Scientist: A tryptophan stands out on this helical face of the target, a DNA alkylation repair protein from Bacteroidota, with lysines and an arginine nearby. The target sequence is MPVTLIKHIKKTRQVMPSIIFVEKLMTDPEREVHQGMGWFLREAWKISPAEVEPFLLKYKDTAPRLILQYACEKMTAENKLRFRRAK

Our starting nanobody, numbered sequentially along the chain, is QVQLQESGGGLVQAGGSLRLSCAVSGSISSLKEMDWYRQAPGKQRELVASLNLYGVTTYADSVKGRFTITRDNAKNTVYLQMNSLKPEDTAVYYCHAEFPTPYNPFSFYRYWGQGTQVTVSS

Computed backbone of the complex, before any changes:
Amino acid sequence: MPVTLIKHIKKTRQVMPSIIFVEKLMTDPEREVHQGMGWFLREAWKISPAEVEPFLLKYKDTAPRLILQYACEKMTAENKLRFRRAK
Amino acid sequence: QVQLQESGGGLVQAGGSLRLSCAVSGSISSLKEMDWYRQAPGKQRELVASLNLYGVTTYADSVKGRFTITRDNAKNTVYLQMNSLKPEDTAVYYCHAEFPTPYNPFSFYRYWGQGTQVTVSS
């Protein structure tokens, strides 16, 4: 699934339909789902940071940490701070 | 075990160009991503450029329009073309590679090169 979605958003340059389609997976308990979601969000961020960053902000305090870790790993250190979980 | 070896660093005057190479000891056809990072003295290592398996590139804002990442699958080599160099580009440059793990395509093995020094004099 993440591979197909990443190919799709690369072709279409539109990230939001794919984000909406998978949003319910943000609460899935499986680690492999977290890895796939994080990887997808990382690649979507490269295409449209302006659309992906609000989504990450919405979930920064509730999503599994691995999703946010993967999604943000290619950002600058300064930009990553925006998505750190509030304690 | 994958090994990465950078080359092409050196001393160059501001406005000049350099081309860095990262030779990979295994096939790069299955790579998930190849990156260039840099670290200046006293600073955190920062991402400079990335190229994923789908051909999507990203660049740090400070290098956009000046740097270009490319790859040559036949030579198992990734390049960073650096044009219009500035003293602020002085750093050790590292290549970084992400390979898929067996049986879990969503996790990655991550490998680092040893680094190559780039020094830009004014």

Colleague: The structures and binding effects here all come from computation, with nothing measured. Each candidate is compared with the reference, meaning the best design so far.

Scientist: Is N104H, in the binder's CDR3, a predicted improvement?

Colleague: No, it's on par. Asn104 rests against target Glu32 and hydrogen-bonds to Gln35, while histidine makes no lasting contact. Those interactions seem dispensable, and the reference stands.

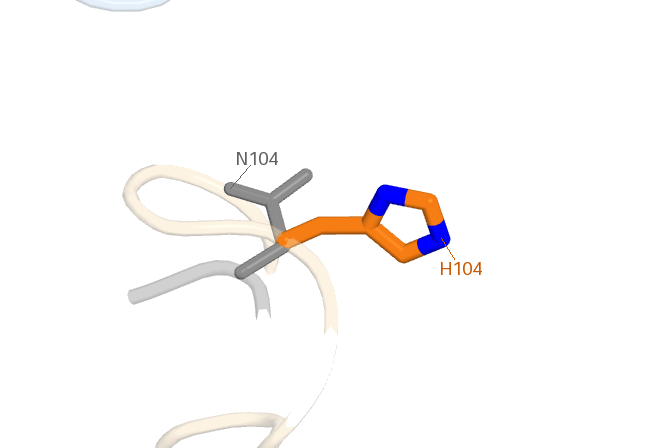
N104H, with no target residue near enough to draw; close-ups show old side chains gray, new ones orange and target residues blue. Throughout, dashed lines are the polar contacts of just the one model drawn; the description keeps to bonds found in a majority of the models.

Scientist: What's the modelled outcome of F106R with S107A, also in CDR3?

Colleague: A large reduction, with no reliable pose. Phe106 lies against target Pro2, Glu32, Gln35, Gly36 and that tryptophan, Trp39, whereas Ser107 only grazes Gln35 and Tyr70. Trading a well-packed ring for a charge is the likelier cause, though the mutations come together.

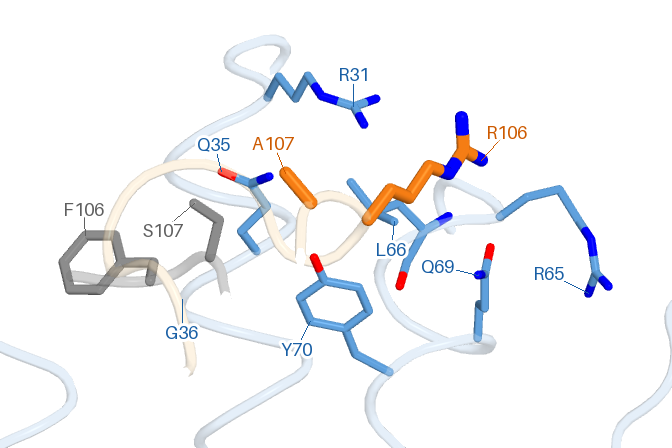
F106R and S107A overlaid on the reference pose, near target Gln35, Gly36 and Tyr70.

Scientist: Is S50D in CDR2 tolerated without loss of predicted affinity?

Colleague: No, much is lost, and no convincing pose emerges. Ser50 just brushes target Lys46, so an acid might seem attractive. The contacts don't explain the drop; perhaps a larger side chain lacks room.

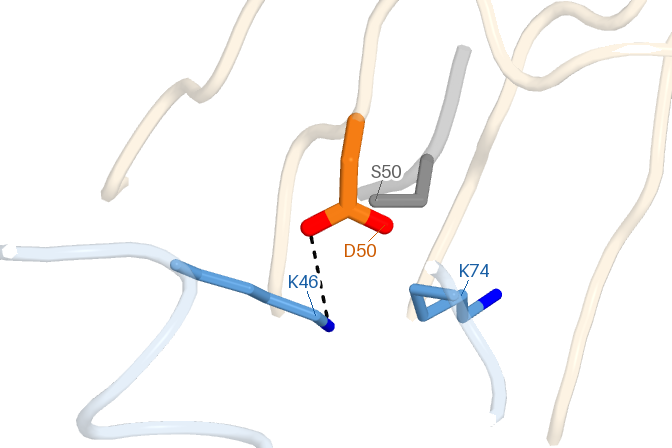
S50D with target Lys46 and Lys74.

Scientist: Does D35L with S107T make this a weaker binder?

Colleague: Yes, far weaker in the prediction, without a dependable pose. Asp35 in CDR1 forms a salt bridge with target Lys74, which leucine cannot do. That plausibly matters more than Ser107's faint contacts, but neither mutation is isolated.

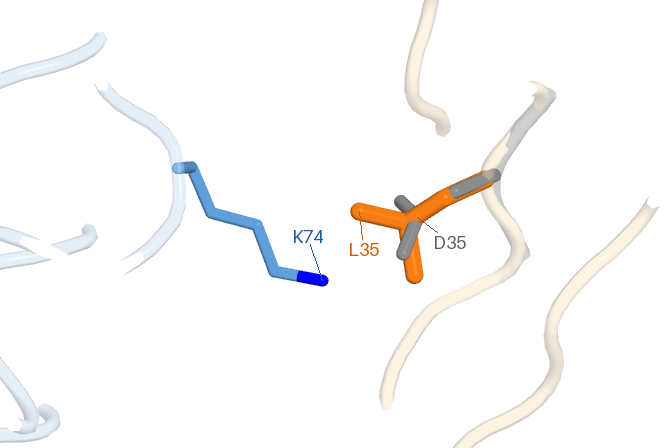
D35L overlaid on the reference pose, beside target Lys74.

Scientist: Is V56I in CDR2 harmful or helpful?

Colleague: Very helpful, the prediction says. Val56 leans on target Lys10, and isoleucine also reaches Lys46 and Ile47, although binder Tyr54 stops packing against Lys10. The extra carbon probably fills out a nonpolar patch made of Ile47 and the lysines' hydrocarbon stems. This candidate becomes the reference.

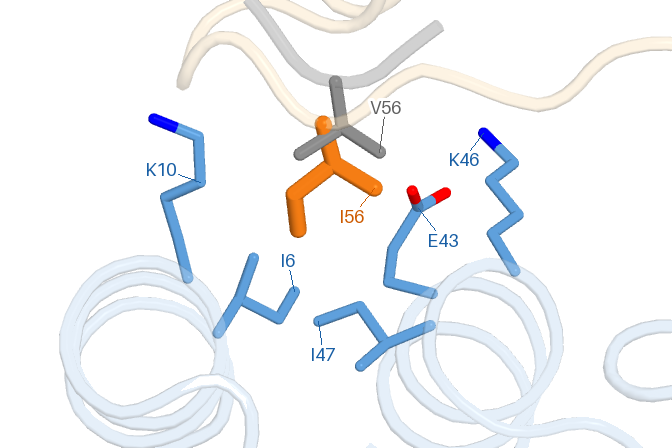
V56I among target Ile6, Lys10, Glu43, Lys46 and Ile47.

Scientist: Does L53S with F106Y improve on that?

Colleague: Yes, a predicted improvement, and both mutations carry forward. Position 53 in CDR2 has no stable target contact either way. Tyr106 keeps the ring's packing, except against Glu32, and its backbone hydrogen-bonds to target Tyr70.

Elsewhere, framework Gln44 gains hydrogen bonds to the backbone of target Ala77 and Glu78. Binder Lys32, Leu47 and Ile56 lose their packing on target Trp39, Lys74 and Lys46, respectively. The binder seems to settle differently, and neither mutation can be credited alone.

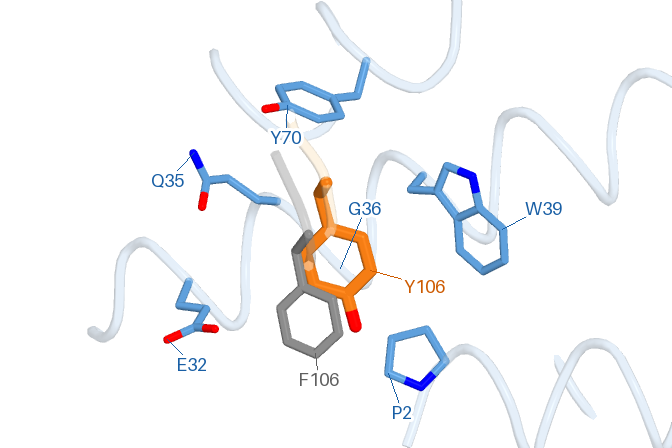
F106Y with target Pro2, Glu32, Gln35, Gly36, Trp39 and Tyr70.

Scientist: What's the expected outcome of T58S in CDR2?

Colleague: No meaningful shift, so Thr58 stays. Threonine touches target Lys46 and Ile47; serine, lacking the methyl, keeps only Lys46. Binder Tyr54 also slips away from target Lys7. These contacts appear to contribute little.

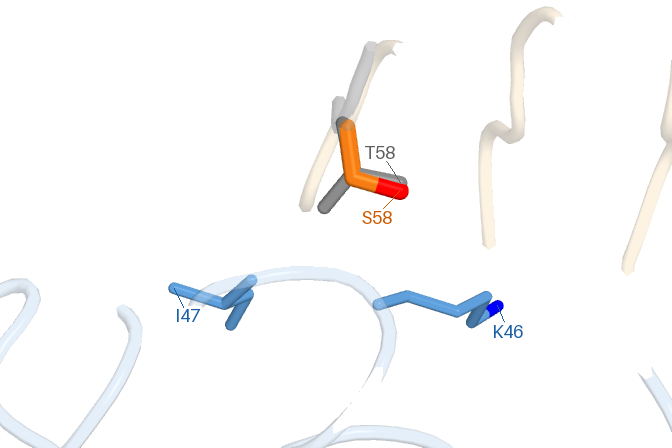
T58S beside target Lys46 and Ile47.

Scientist: Is D35M with S50N tolerated?

Colleague: No, predicted affinity falls sharply and the pose becomes uncertain. Methionine cannot keep Asp35's salt bridge to target Lys74. In this reference, Ser50 nestles against target Lys46 and hydrogen-bonds to it, a fit that bulkier asparagine may spoil. Either mutation could be responsible.

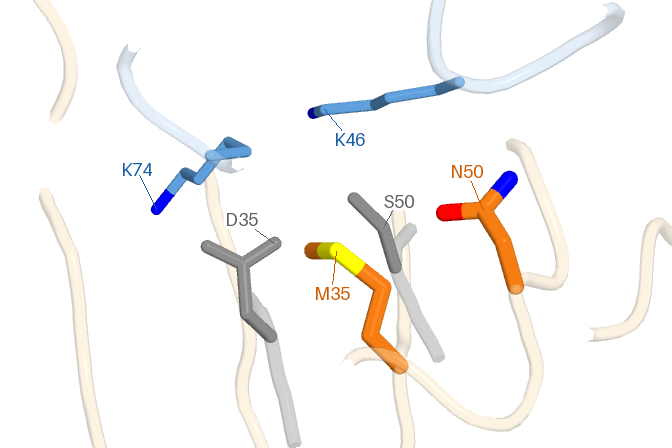
S50N and D35M with target Lys46 and Lys74.

Scientist: Does S107N weaken binding?

Colleague: No, modelled binding is unchanged, and we keep serine. Ser107 has no persistent contact here, and asparagine only skims target Tyr70. This position seems peripheral.

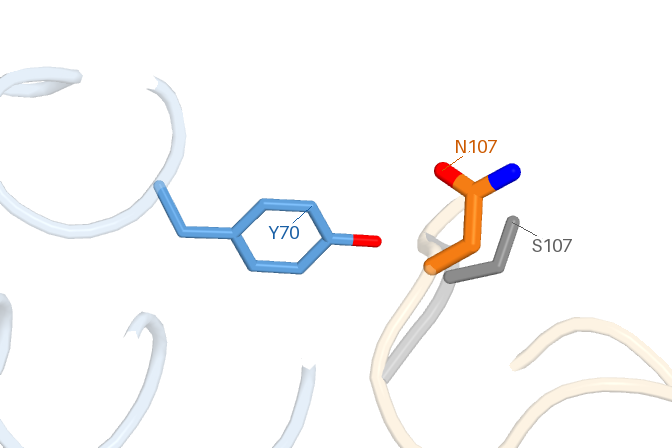
S107N near target Tyr70.

Scientist: Is Y106F with R110K, both in CDR3, harmful or helpful?

Colleague: Neither, by the prediction, so the reference holds. Phenylalanine covers the same target residues as tyrosine, without the hydrogen bond to Tyr70. Lys110, like arginine, pairs with target Glu73 while sitting near the like-charged Arg42. Keeping the ring and the positive charge appears sufficient, which makes the tyrosine hydroxyl a doubtful source of the earlier gain.

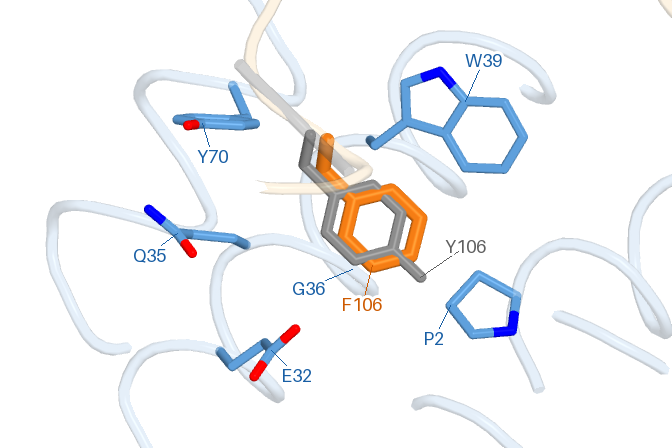
Y106F with target Pro2, Glu32, Gln35, Gly36, Trp39 and Tyr70.

Scientist: Is Y54P with F108N an improvement?

Colleague: No, it's predicted to be a big step backward, with no trustworthy pose. Tyr54 in CDR2 spreads over target Val3, Ile6, Lys7 and Trp39, and its backbone hydrogen-bonds to Lys10. Phe108 in CDR3 also presses on Trp39. Removing both rings probably strips that cover, and proline may distort CDR2, but their shares are unknown.

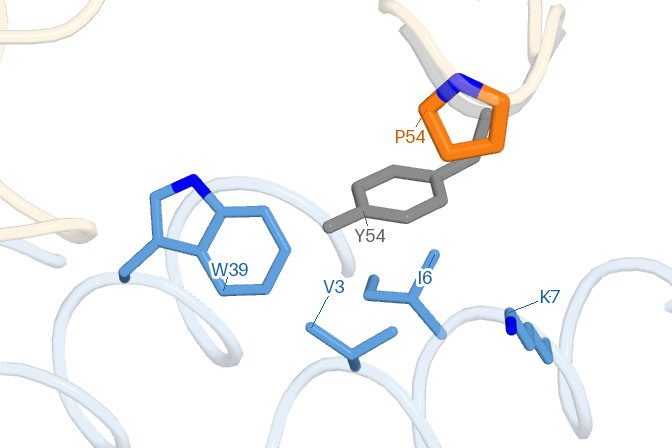
Y54P overlaid on the reference pose, with target Val3, Ile6, Lys7 and Trp39.

Scientist: What's the binding outcome of Y106P?

Colleague: A steep predicted reduction, and no clear pose. Proline cannot match tyrosine's reach across target Pro2, Gln35, Gly36 and Trp39. It also restricts the loop and has no backbone NH to donate. Since phenylalanine serves here, the lost aromatic ring is a likely cause.

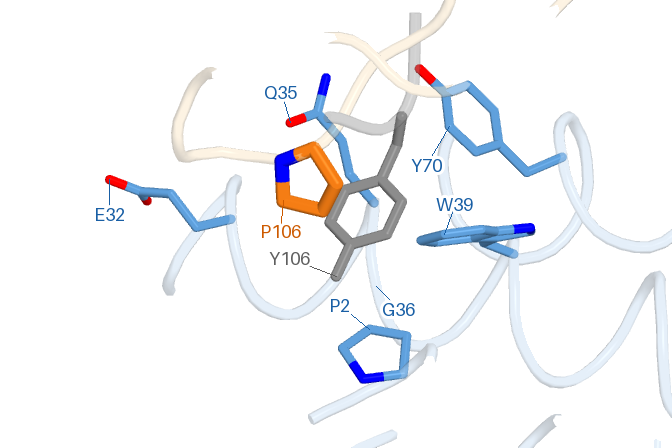
Y106P with target Pro2, Glu32, Gln35, Gly36, Trp39 and Tyr70.

Scientist: Is G55E in CDR2 tolerated?

Colleague: Yes, with expected affinity unchanged, so glycine stays. Both residues make only glancing contact with target Lys10. A nearby opposite charge does not guarantee a salt bridge.

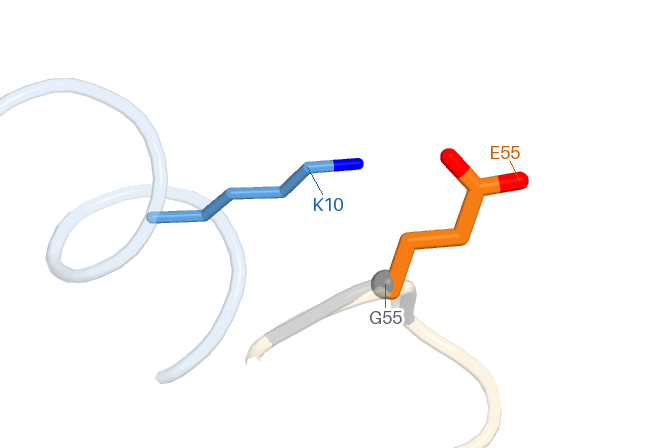
G55E near target Lys10.

Scientist: Does E33D with T58R make it weaker?

Colleague: Yes, much weaker as modelled, with no credible pose. Glu33 in CDR1 forms salt bridges with target Arg42, Lys46 and Lys74, despite the like-charged Glu43 nearby. Aspartate may be too short for that. Arginine at 58 could also crowd or repel Lys46, where threonine packs, so the cause is unresolved.

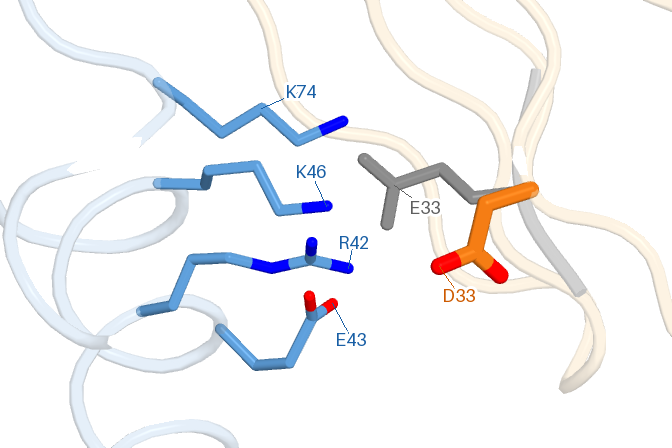
E33D overlaid on the reference pose, with target Arg42, Glu43, Lys46 and Lys74.

Scientist: Is E33A with T58S harmful or helpful?

Colleague: Very harmful, according to the prediction, which gives no settled pose. T58S alone is neutral on this reference, so the evidence points to E33A. Alanine has no charge to offer target Arg42, Lys46 and Lys74.

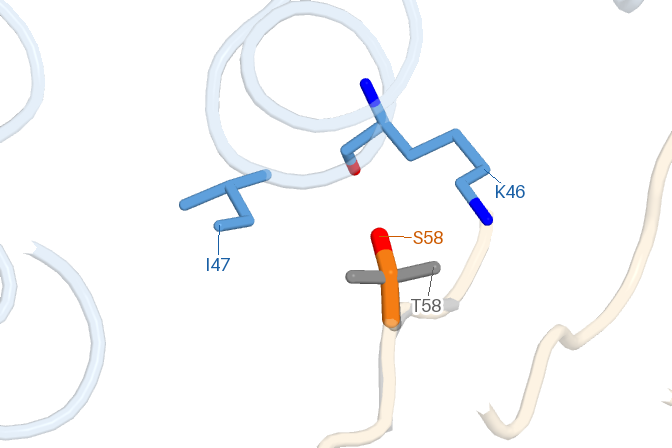
T58S overlaid on the reference pose, beside target Lys46 and Ile47.

Scientist: Is G55R with P105V an improvement?

Colleague: No, predicted binding is level with the reference. Arg55 hydrogen-bonds to target Lys10 through its backbone, where glycine scarcely makes contact. Position 105 in CDR3 stays off the target with either residue. Binder Ile56 takes over from Tyr54 against target Ile6. Position 55 seems to accept either charge without benefit.

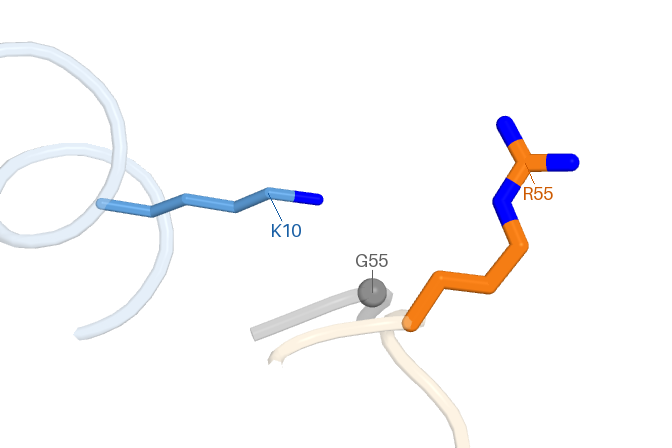
G55R near target Lys10.

Scientist: Which design comes out best overall?

Colleague: The one carrying L53S, V56I and F106Y. It is predicted to bind far better than the start, with moderate confidence in its interface. Its sequence is QVQLQESGGGLVQAGGSLRLSCAVSGSISSLKEMDWYRQAPGKQRELVASLNSYGITTYADSVKGRFTITRDNAKNTVYLQMNSLKPEDTAVYYCHAEFPTPYNPYSFYRYWGQGTQVTVSS

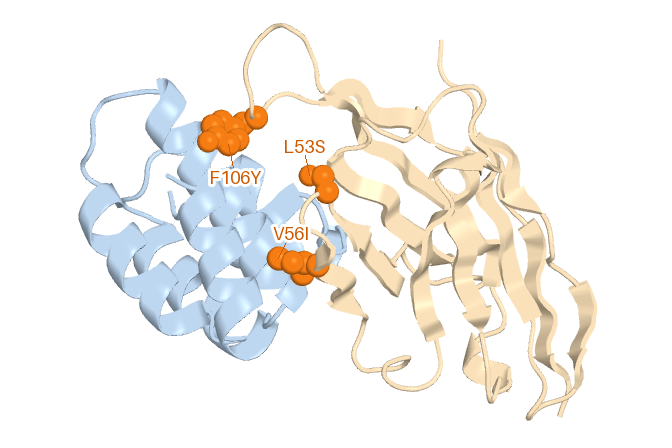
The final complex, with the target pale blue, the binder pale orange and side chains differing from the start as orange spheres.

Scientist: So what does this target want from a binder?

Colleague: The predictions favor acids facing its basic cluster of Arg42, Lys46 and Lys74. Binder Glu33 has the clearest support, joined by Asp35 and by Glu98, which bridges to Arg42 and Lys74 but is never varied. They also favor aromatic rings around target Trp39: tyrosine or phenylalanine at 106, and probably Tyr54 and Phe108.

Isoleucine at 56 suits the patch by target Lys10 and Ile47, and small serine at 50 suits Lys46. Either arginine or lysine at 110 can meet target Glu73. Binder positions 55, 104, 105 and 107 look forgiving, and 58 accepts serine or threonine.

The predictions argue against neutralizing the CDR1 acids, replacing the rings with proline or polar side chains, and putting aspartate at 50 merely because a lysine is close.